# A nanobody against a DUF4280 domain-containing protein

The surface covered by this nanobody lay on a DUF4280 domain-containing protein from Actinomycetes. It consisted mostly of two proline-containing loops, together with parts of the neighbouring strands and a small contribution from a helix.

Target sequence: MATVLTTGSQLQCAHGGSVTLTGGRSALKVDGKPVIARADVMGATISGCSTPTSSPPAPVTKPCLAVTSLIAGESTNLSAGGMKVLTTDARGLTDGIAPDGPGQWSSKSAGHSKLSAS

Starting nanobody sequence: EVQLQESGGGLVQAGGSLRLSCAASGSTSGIYRMGWYRQAPGKQREVVAVINIYGSTFYVDSVKGRFTISRDNAKNTVYLQMNSLKPEDTAVYYCNVLVLRGGVFQEWGKGTLVTVSS

Computed backbone of the complex, before any changes:
């Protein structure tokens, strides 16, 4: 069981960038905020990632700017509008490039403690 | 601009091994990440493993210790060595690249079927 994510939840990349959630699944709300699904995070914009921009002759680096995959956190027992709801287990990859690994994002906070799913 | 050609799929018994290859051609200088996704029947396409230009990798938990991603930059080719295969690894495996070309774009291969029999 993990807490359900909403448009009020905090999702971050591994270097402090924030994922911008512009909408959710209005069929289910927690504290007046829609829950979110795969479609709401795929391609979502990231801002504030601390990875610098660098190009040749220096080693190439690039901050996280967008979510590129979801690898966990879809509920098996809760859907909204026919779409599986995301929980605080949600995580995946970003488009960030750095020597320490491919860019990654995860849930930082659900922003509530009222609804959980598995 | 980038074309991807997968090979190496097939039928294998559980516990066996396969090696997938994906060769990229065309405008390859902008490729910053290469990797493999898979899609089992009735499921969403999911990331399996990715490797960036530094050789840094990410693996989904279900394949860690069994699968190894590697690349040959001279050939613009990414490989997935799949060991200790399980029936749940049965899927169409897709090559994926991130290309930086004024923005970040994904390119996909046609897919190669891997079937693991019990």

Residues were numbered sequentially along each chain, without an antibody numbering scheme. All structures and outcomes were computed, so statements about binding describe the predicted quality of an interface and rest on no experiment. The starting nanobody, which could not be placed reliably on the target, served as the first working design. Each trial was compared with the working design of the time, and its edits fell in the binder's complementarity-determining regions (CDRs).

1. Changing Asn52 to Arg in CDR2 was predicted to weaken binding. A short, neutral amide gave way to a long, positively charged side chain, but neither version had a dependable position on the target, so no contact could explain the result.

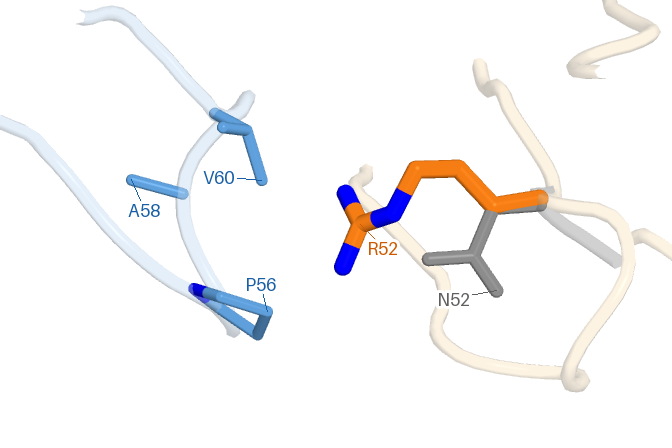
The Asn52 to Arg edit, with the old binder laid onto the new pose, the old side chain in gray, the new one in orange, and target Pro56, Ala58 and Val60 in blue. Each close-up shows one of several predicted models, with close polar atoms joined by dashes; the text goes by what most predictions agree on, which may be fewer bonds.

2. The edit of Gln106 to Asn in CDR3 was predicted to be harmful. It kept the amide and shortened its reach by one carbon. The binder's placement remained uncertain, as did the cause of the decline.

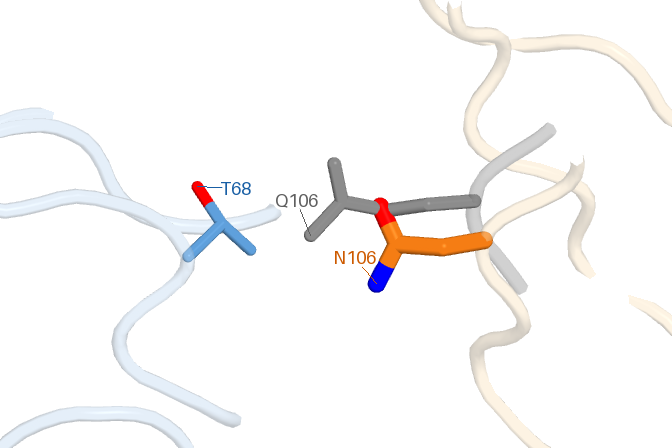
The Gln106 to Asn edit, shown with target Thr68.

3. With Tyr54 to Trp and Phe58 to Tyr, both in CDR2, the modelled interaction got weaker. Both positions stayed aromatic, one gaining a larger ring system and the other a hydroxyl, but no trustworthy binding arrangement emerged.

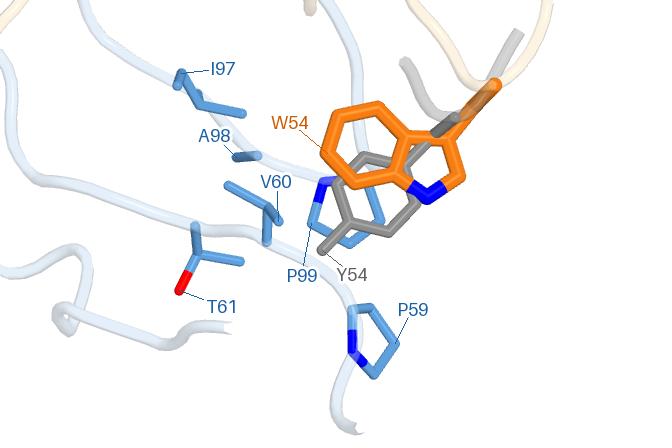
The Tyr54 to Trp edit, with target residues including Pro59, Val60, Ala98 and Pro99.

4. Combining Tyr54 to Glu with Phe58 to Ile was predicted to destabilize the complex. Two rings were exchanged for an acid and a branched aliphatic group. Losing aromatic surface may have mattered, although the geometry was too doubtful to tell.

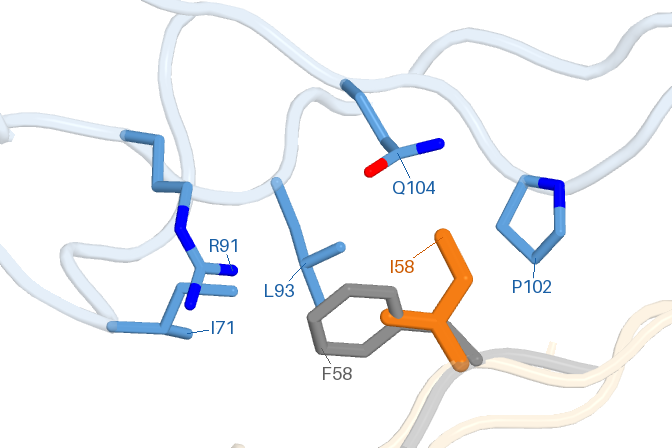
The Phe58 to Ile edit, with target Ile71, Arg91, Leu93, Pro102 and Gln104.

5. Pairing Tyr54 to Arg with Phe58 to Ile was predicted to weaken binding. Neither charge at position 54 had therefore helped alongside Ile58. The binder still lacked a settled position, and the effect of charge could not be separated from that of the isoleucine.

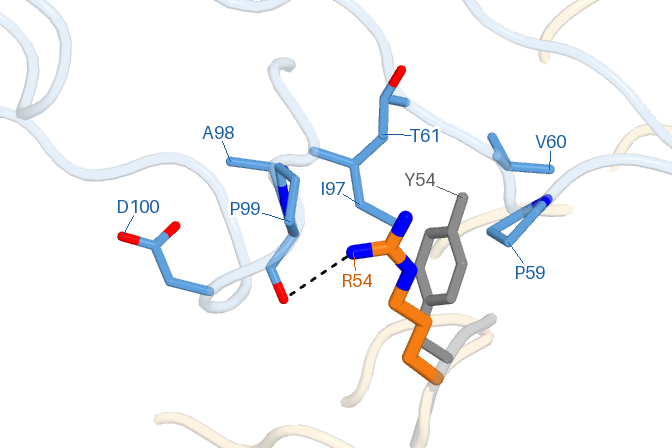
The Tyr54 to Arg edit, with target Pro59 through Thr61 and Ile97 through Asp100.

6. The CDR2 edits Ile53 to Leu and Ser56 to Glu were together predicted to be harmful. One moved a side-chain branch, while the other added length and negative charge. There were no reliable contacts to interpret, and the starting sequence remained the working design.

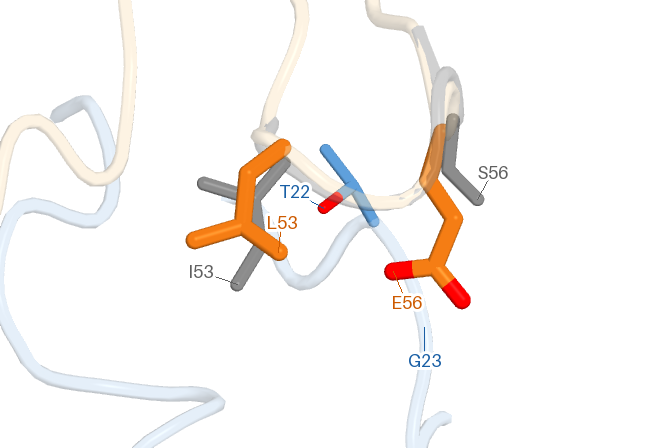
The Ser56 to Glu and Ile53 to Leu edits, with target Thr22 and Gly23 and the old binder laid onto the new pose.

7. Tyr32 to Met in CDR1, together with Gly103 to Lys in CDR3, was predicted to strengthen binding. The binder now took up a credible position, with Met32 resting against target Val60 and Ile97, while Lys103 made no consistent contact. A flexible, nonpolar methionine plausibly suited these two aliphatic residues, one from each target loop, although neither edit was tested alone. Both entered the working design.

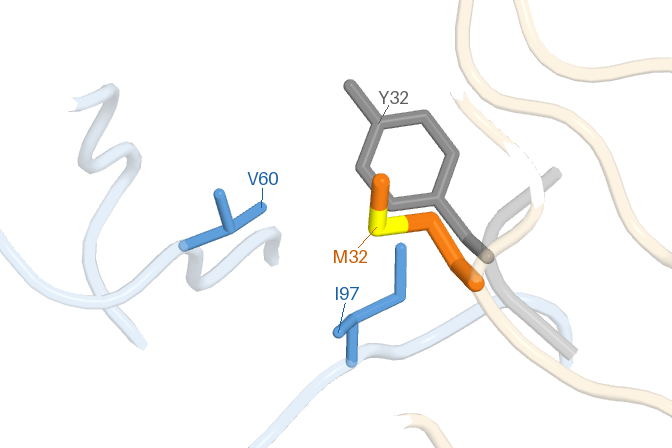
The Tyr32 to Met edit, with target Val60 and Ile97.

8. After the edit of Val104 to Thr in CDR3, the modelled interaction got much stronger. Valine had lain against target Lys62 and Asp95, and threonine preserved those contacts while adding a hydrogen bond to Asp95. The two side chains have nearly the same shape, so the gain probably came from offering this charged patch a hydroxyl in place of a methyl group. Thr104 was carried forward.

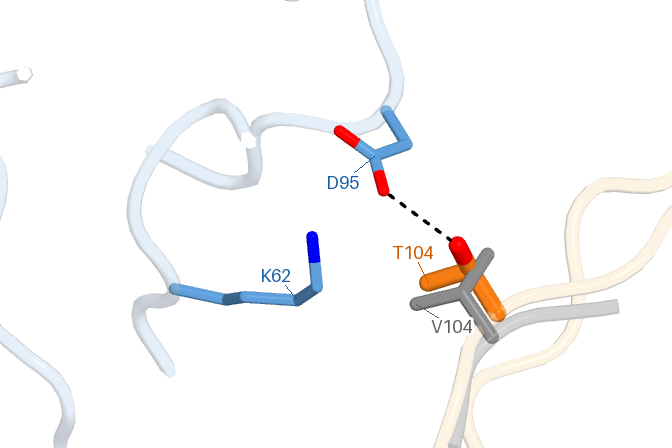
The Val104 to Thr edit, with target Lys62 and Asp95.

9. Changing Leu100 to Met in CDR3 was predicted to destabilize the complex severely. Leucine had touched both Lys62 and Ile97 of the target, whereas methionine reached only Lys62. A new contact between binder Ile53 and target Val60 did not compensate. Leucine's branched, less flexible side chain probably fitted this site better, and it was retained.

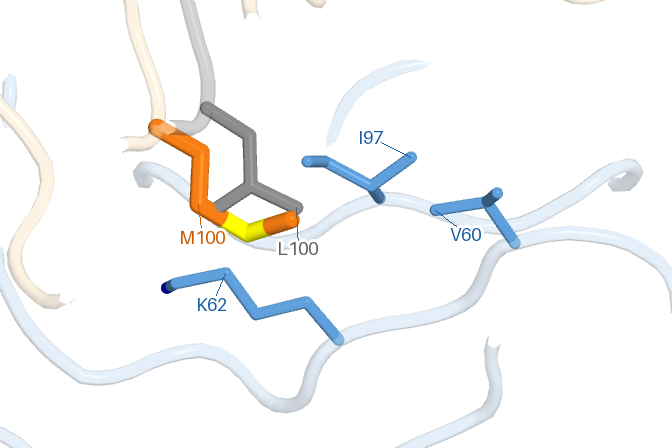
The Leu100 to Met edit, with target Val60, Lys62 and Ile97.

10. The edit of Tyr54 to Met was predicted to be harmful. Tyrosine had leaned on target Pro59, Ala98 and Pro99 and formed a hydrogen bond to the Val60 backbone. Methionine met both prolines and Val60, but lost Ala98 and that bond. Elsewhere, binder Leu100 parted from target Ile97, while binder Arg33 gained a hydrogen bond to target Thr68, and binder Ile53 and Phe58 reached target Val60 and Pro102, respectively. Aromatic rings often sit well against proline, which may explain the preference for Tyr54, and the working design kept it.

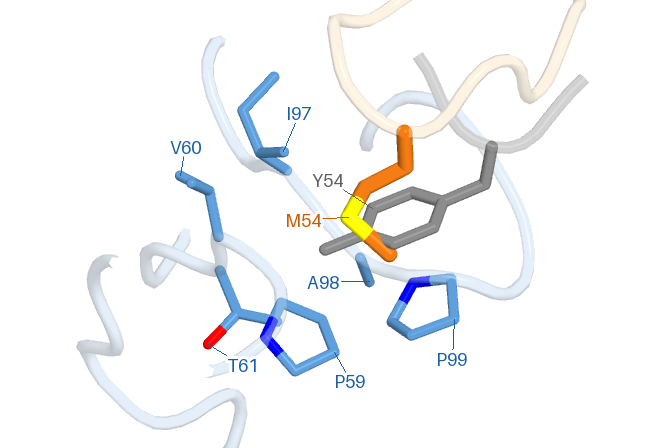
The Tyr54 to Met edit, with target residues including Pro59, Val60, Ala98 and Pro99.

11. With Ile53 to Ala, the modelled interaction became far weaker. Isoleucine had only grazed target Val60, alanine made no lasting contact, and binder Asn52 gained a hydrogen bond to the backbone of target Gly101. These changes did not explain so large a loss. Ile53, which was kept, may instead have supported the shape of CDR2.

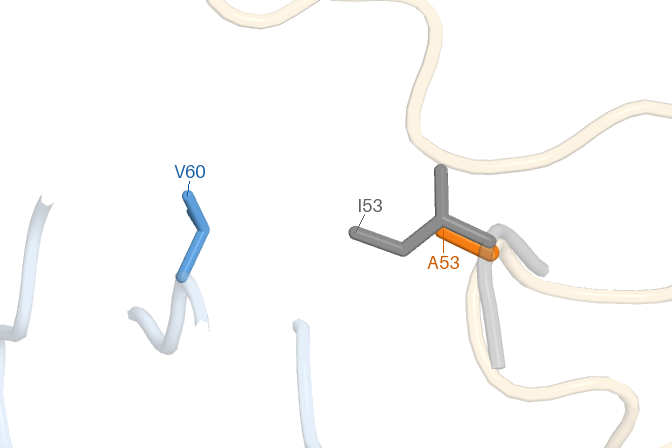
The Ile53 to Ala edit, with target Val60.

12. Arg33 to Asn in CDR1 and Lys103 to Gly in CDR3 were jointly predicted to be helpful. Arginine's hydrogen bond to the backbone of target Thr94 disappeared, and asparagine only brushed target Pro102, but binder Phe58 gained contact with that proline. Position 103 had no regular partner in either form. A smaller residue 33 may have let Phe58 settle closer, though restoring a flexible glycine or reducing positive charge could also have contributed. Both edits joined the working design.

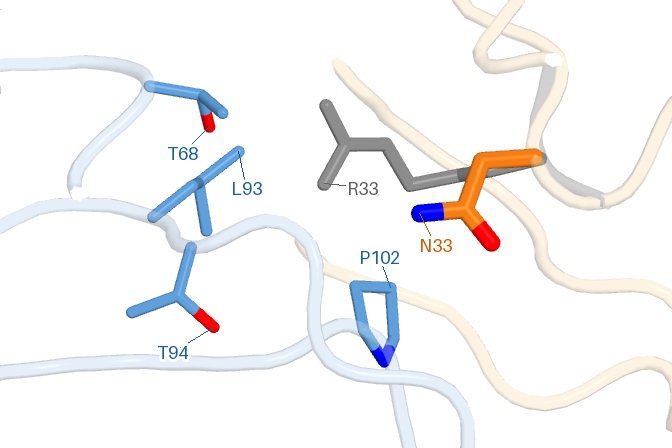
The Arg33 to Asn edit, with target Thr68, Leu93, Thr94 and Pro102.

13. The combination of Asn52 to Glu and Ser56 to Thr was predicted to weaken binding. Asn52 had hydrogen-bonded to the backbone of target Ala98, whereas glutamate bonded to that of Gly101 and lay against Gly101 and Pro102. Thr56 preserved serine's bond to the target Pro99 backbone and also touched Gly101. The added contact thus brought no net benefit, perhaps because a carboxylate was costly to bury beside a loop bearing target Asp100. The edits were not tested separately, and neither was kept.

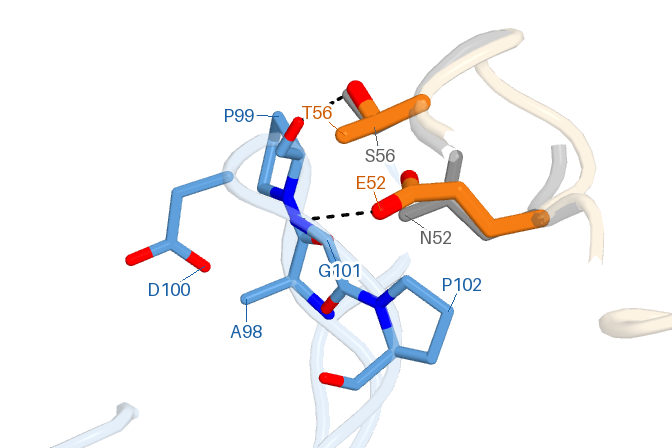
The Asn52 to Glu and Ser56 to Thr edits, with target Ala98 through Pro102.

14. Asn33 to Arg with Tyr54 to Met was predicted to be very harmful. Where asparagine had skimmed target Pro102, arginine formed hydrogen bonds to target Thr68 and the Thr94 backbone. Methionine again gave up target Ala98 and the bond to Val60. Binder Asn52 and Ser56 picked up target Ile97 and Gly101, respectively, but in CDR3 Leu100 lost target Ile97 and Thr104 lost target Lys62. As in trial 10, losing the ring and loosening CDR3 seemed to outweigh the gains, and the working design stood.

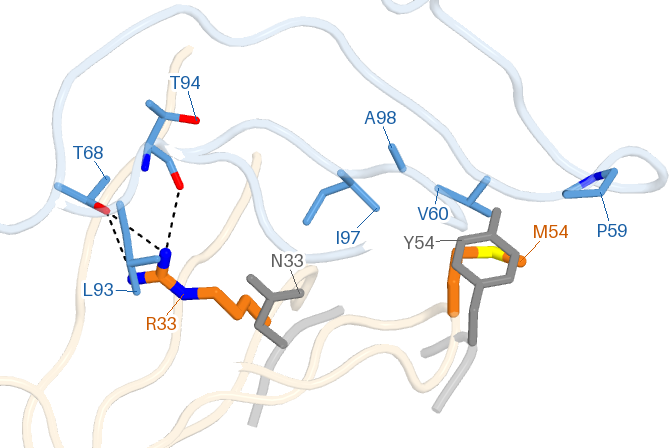
The Tyr54 to Met and Asn33 to Arg edits, with target residues including Pro59, Val60, Thr68, Thr94 and Ala98.

15. The edits Phe58 to Tyr and Leu100 to Met were predicted to destabilize the complex. Tyr58 covered the same target residues as phenylalanine, namely Ile71, Leu93, Pro102 and Gln104, and Met100 this time held both target Lys62 and Ile97. Binder Met32, however, lost target Val60. That loss, a hydroxyl on a largely nonpolar patch, or methionine's flexibility could have been responsible. Neither edit was adopted.

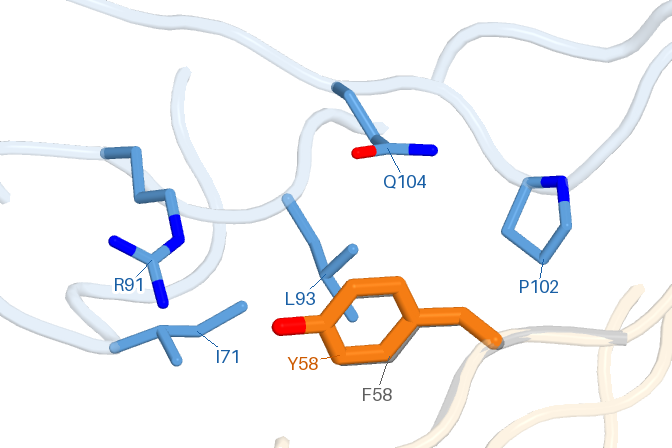
The Phe58 to Tyr edit, with target Ile71, Arg91, Leu93, Pro102 and Gln104.

16. Asn52 to Glu together with Leu100 to Phe was predicted to weaken binding greatly. Asn52 had bonded to the backbone of target Ala98 and Leu100 had spanned target Lys62 and Ile97, but the edited binder could no longer be positioned with confidence. The added charge, the bulky ring or both may have disrupted the fit, and the pair was discarded.

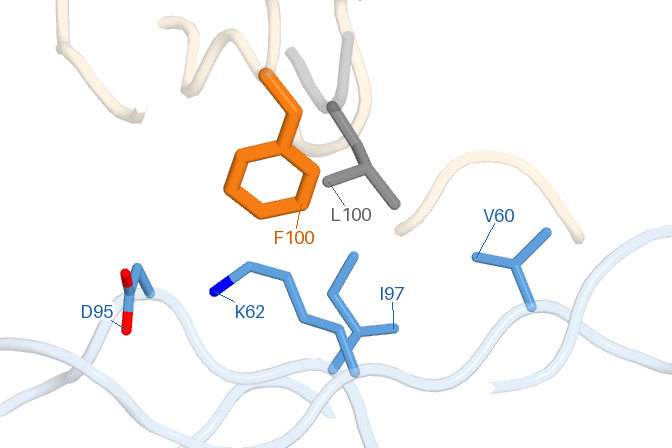
The Leu100 to Phe edit, with target Val60, Lys62, Asp95 and Ile97.

17. Changing Tyr54 to Phe was predicted to be harmless, leaving binding about the same. Phenylalanine maintained contact with target Pro59, Ala98 and Pro99 but lacked the hydrogen bond to the Val60 backbone. Taken with trial 10, this suggested that the ring mattered more than its hydroxyl. In the absence of a gain, the working design retained Tyr54.

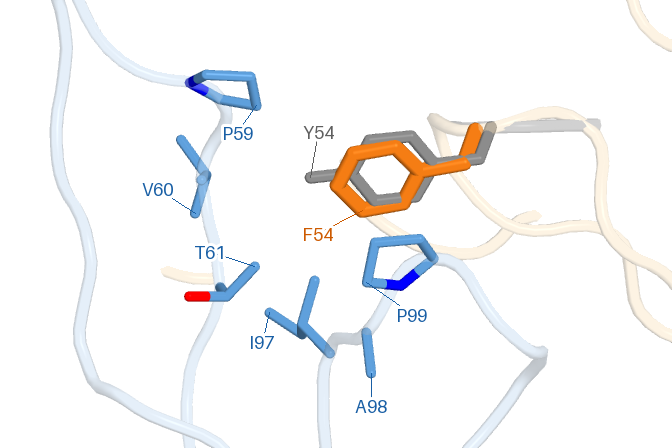
The Tyr54 to Phe edit, with target residues including Pro59, Val60, Ala98 and Pro99.

The best design overall was that of trial 12, whose modelled interaction was far stronger than that of the starting nanobody and whose interface was predicted with confidence. It carried Tyr32 to Met, Arg33 to Asn and Val104 to Thr, position 103 having returned to glycine.

Final nanobody sequence: EVQLQESGGGLVQAGGSLRLSCAASGSTSGIMNMGWYRQAPGKQREVVAVINIYGSTFYVDSVKGRFTISRDNAKNTVYLQMNSLKPEDTAVYYCNVLVLRGGTFQEWGKGTLVTVSS

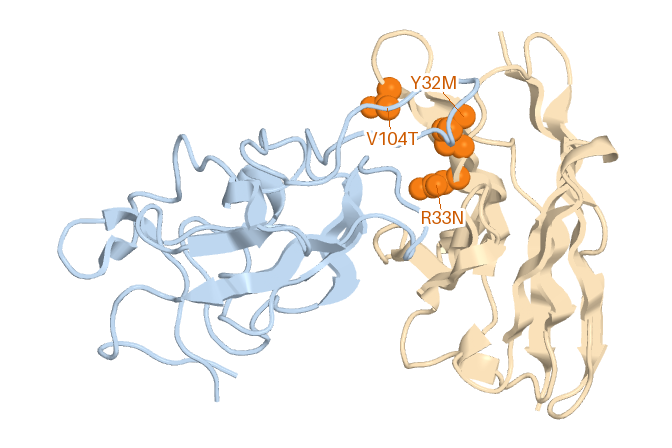
The whole final complex, with the target in pale blue, the binder in pale orange and the side chains that differ from the start as orange spheres.

The predictions favored a binder that met the target's two loops with well-fitted nonpolar side chains. Met32 lay against target Val60 and Ile97, Leu100 against target Lys62 and Ile97, and a Tyr or Phe ring at position 54 against target Pro59, Ala98 and Pro99. Small, neutral polar residues supplied hydrogen bonds, most clearly Thr104 to target Asp95, along with Asn52 and Ser56 to the target backbone at Ala98 and Pro99. Phe58 covered the patch around target Ile71, Leu93 and Pro102. Among binder positions never edited, Val50 and Leu98 touched target Pro102 and Asp95, framework Gln44 and Val47 touched target Arg38 and Ile71, and framework Asp61 formed a salt bridge with target Arg91.

The predictions most directly disfavored alanine in place of Ile53 and methionine at binder position 54 or 100. With less certainty, because the evidence came from paired edits, they also argued for avoiding Arg33, Glu52, Thr56, Tyr58 and Phe100 in the binder, even where such a residue added contacts.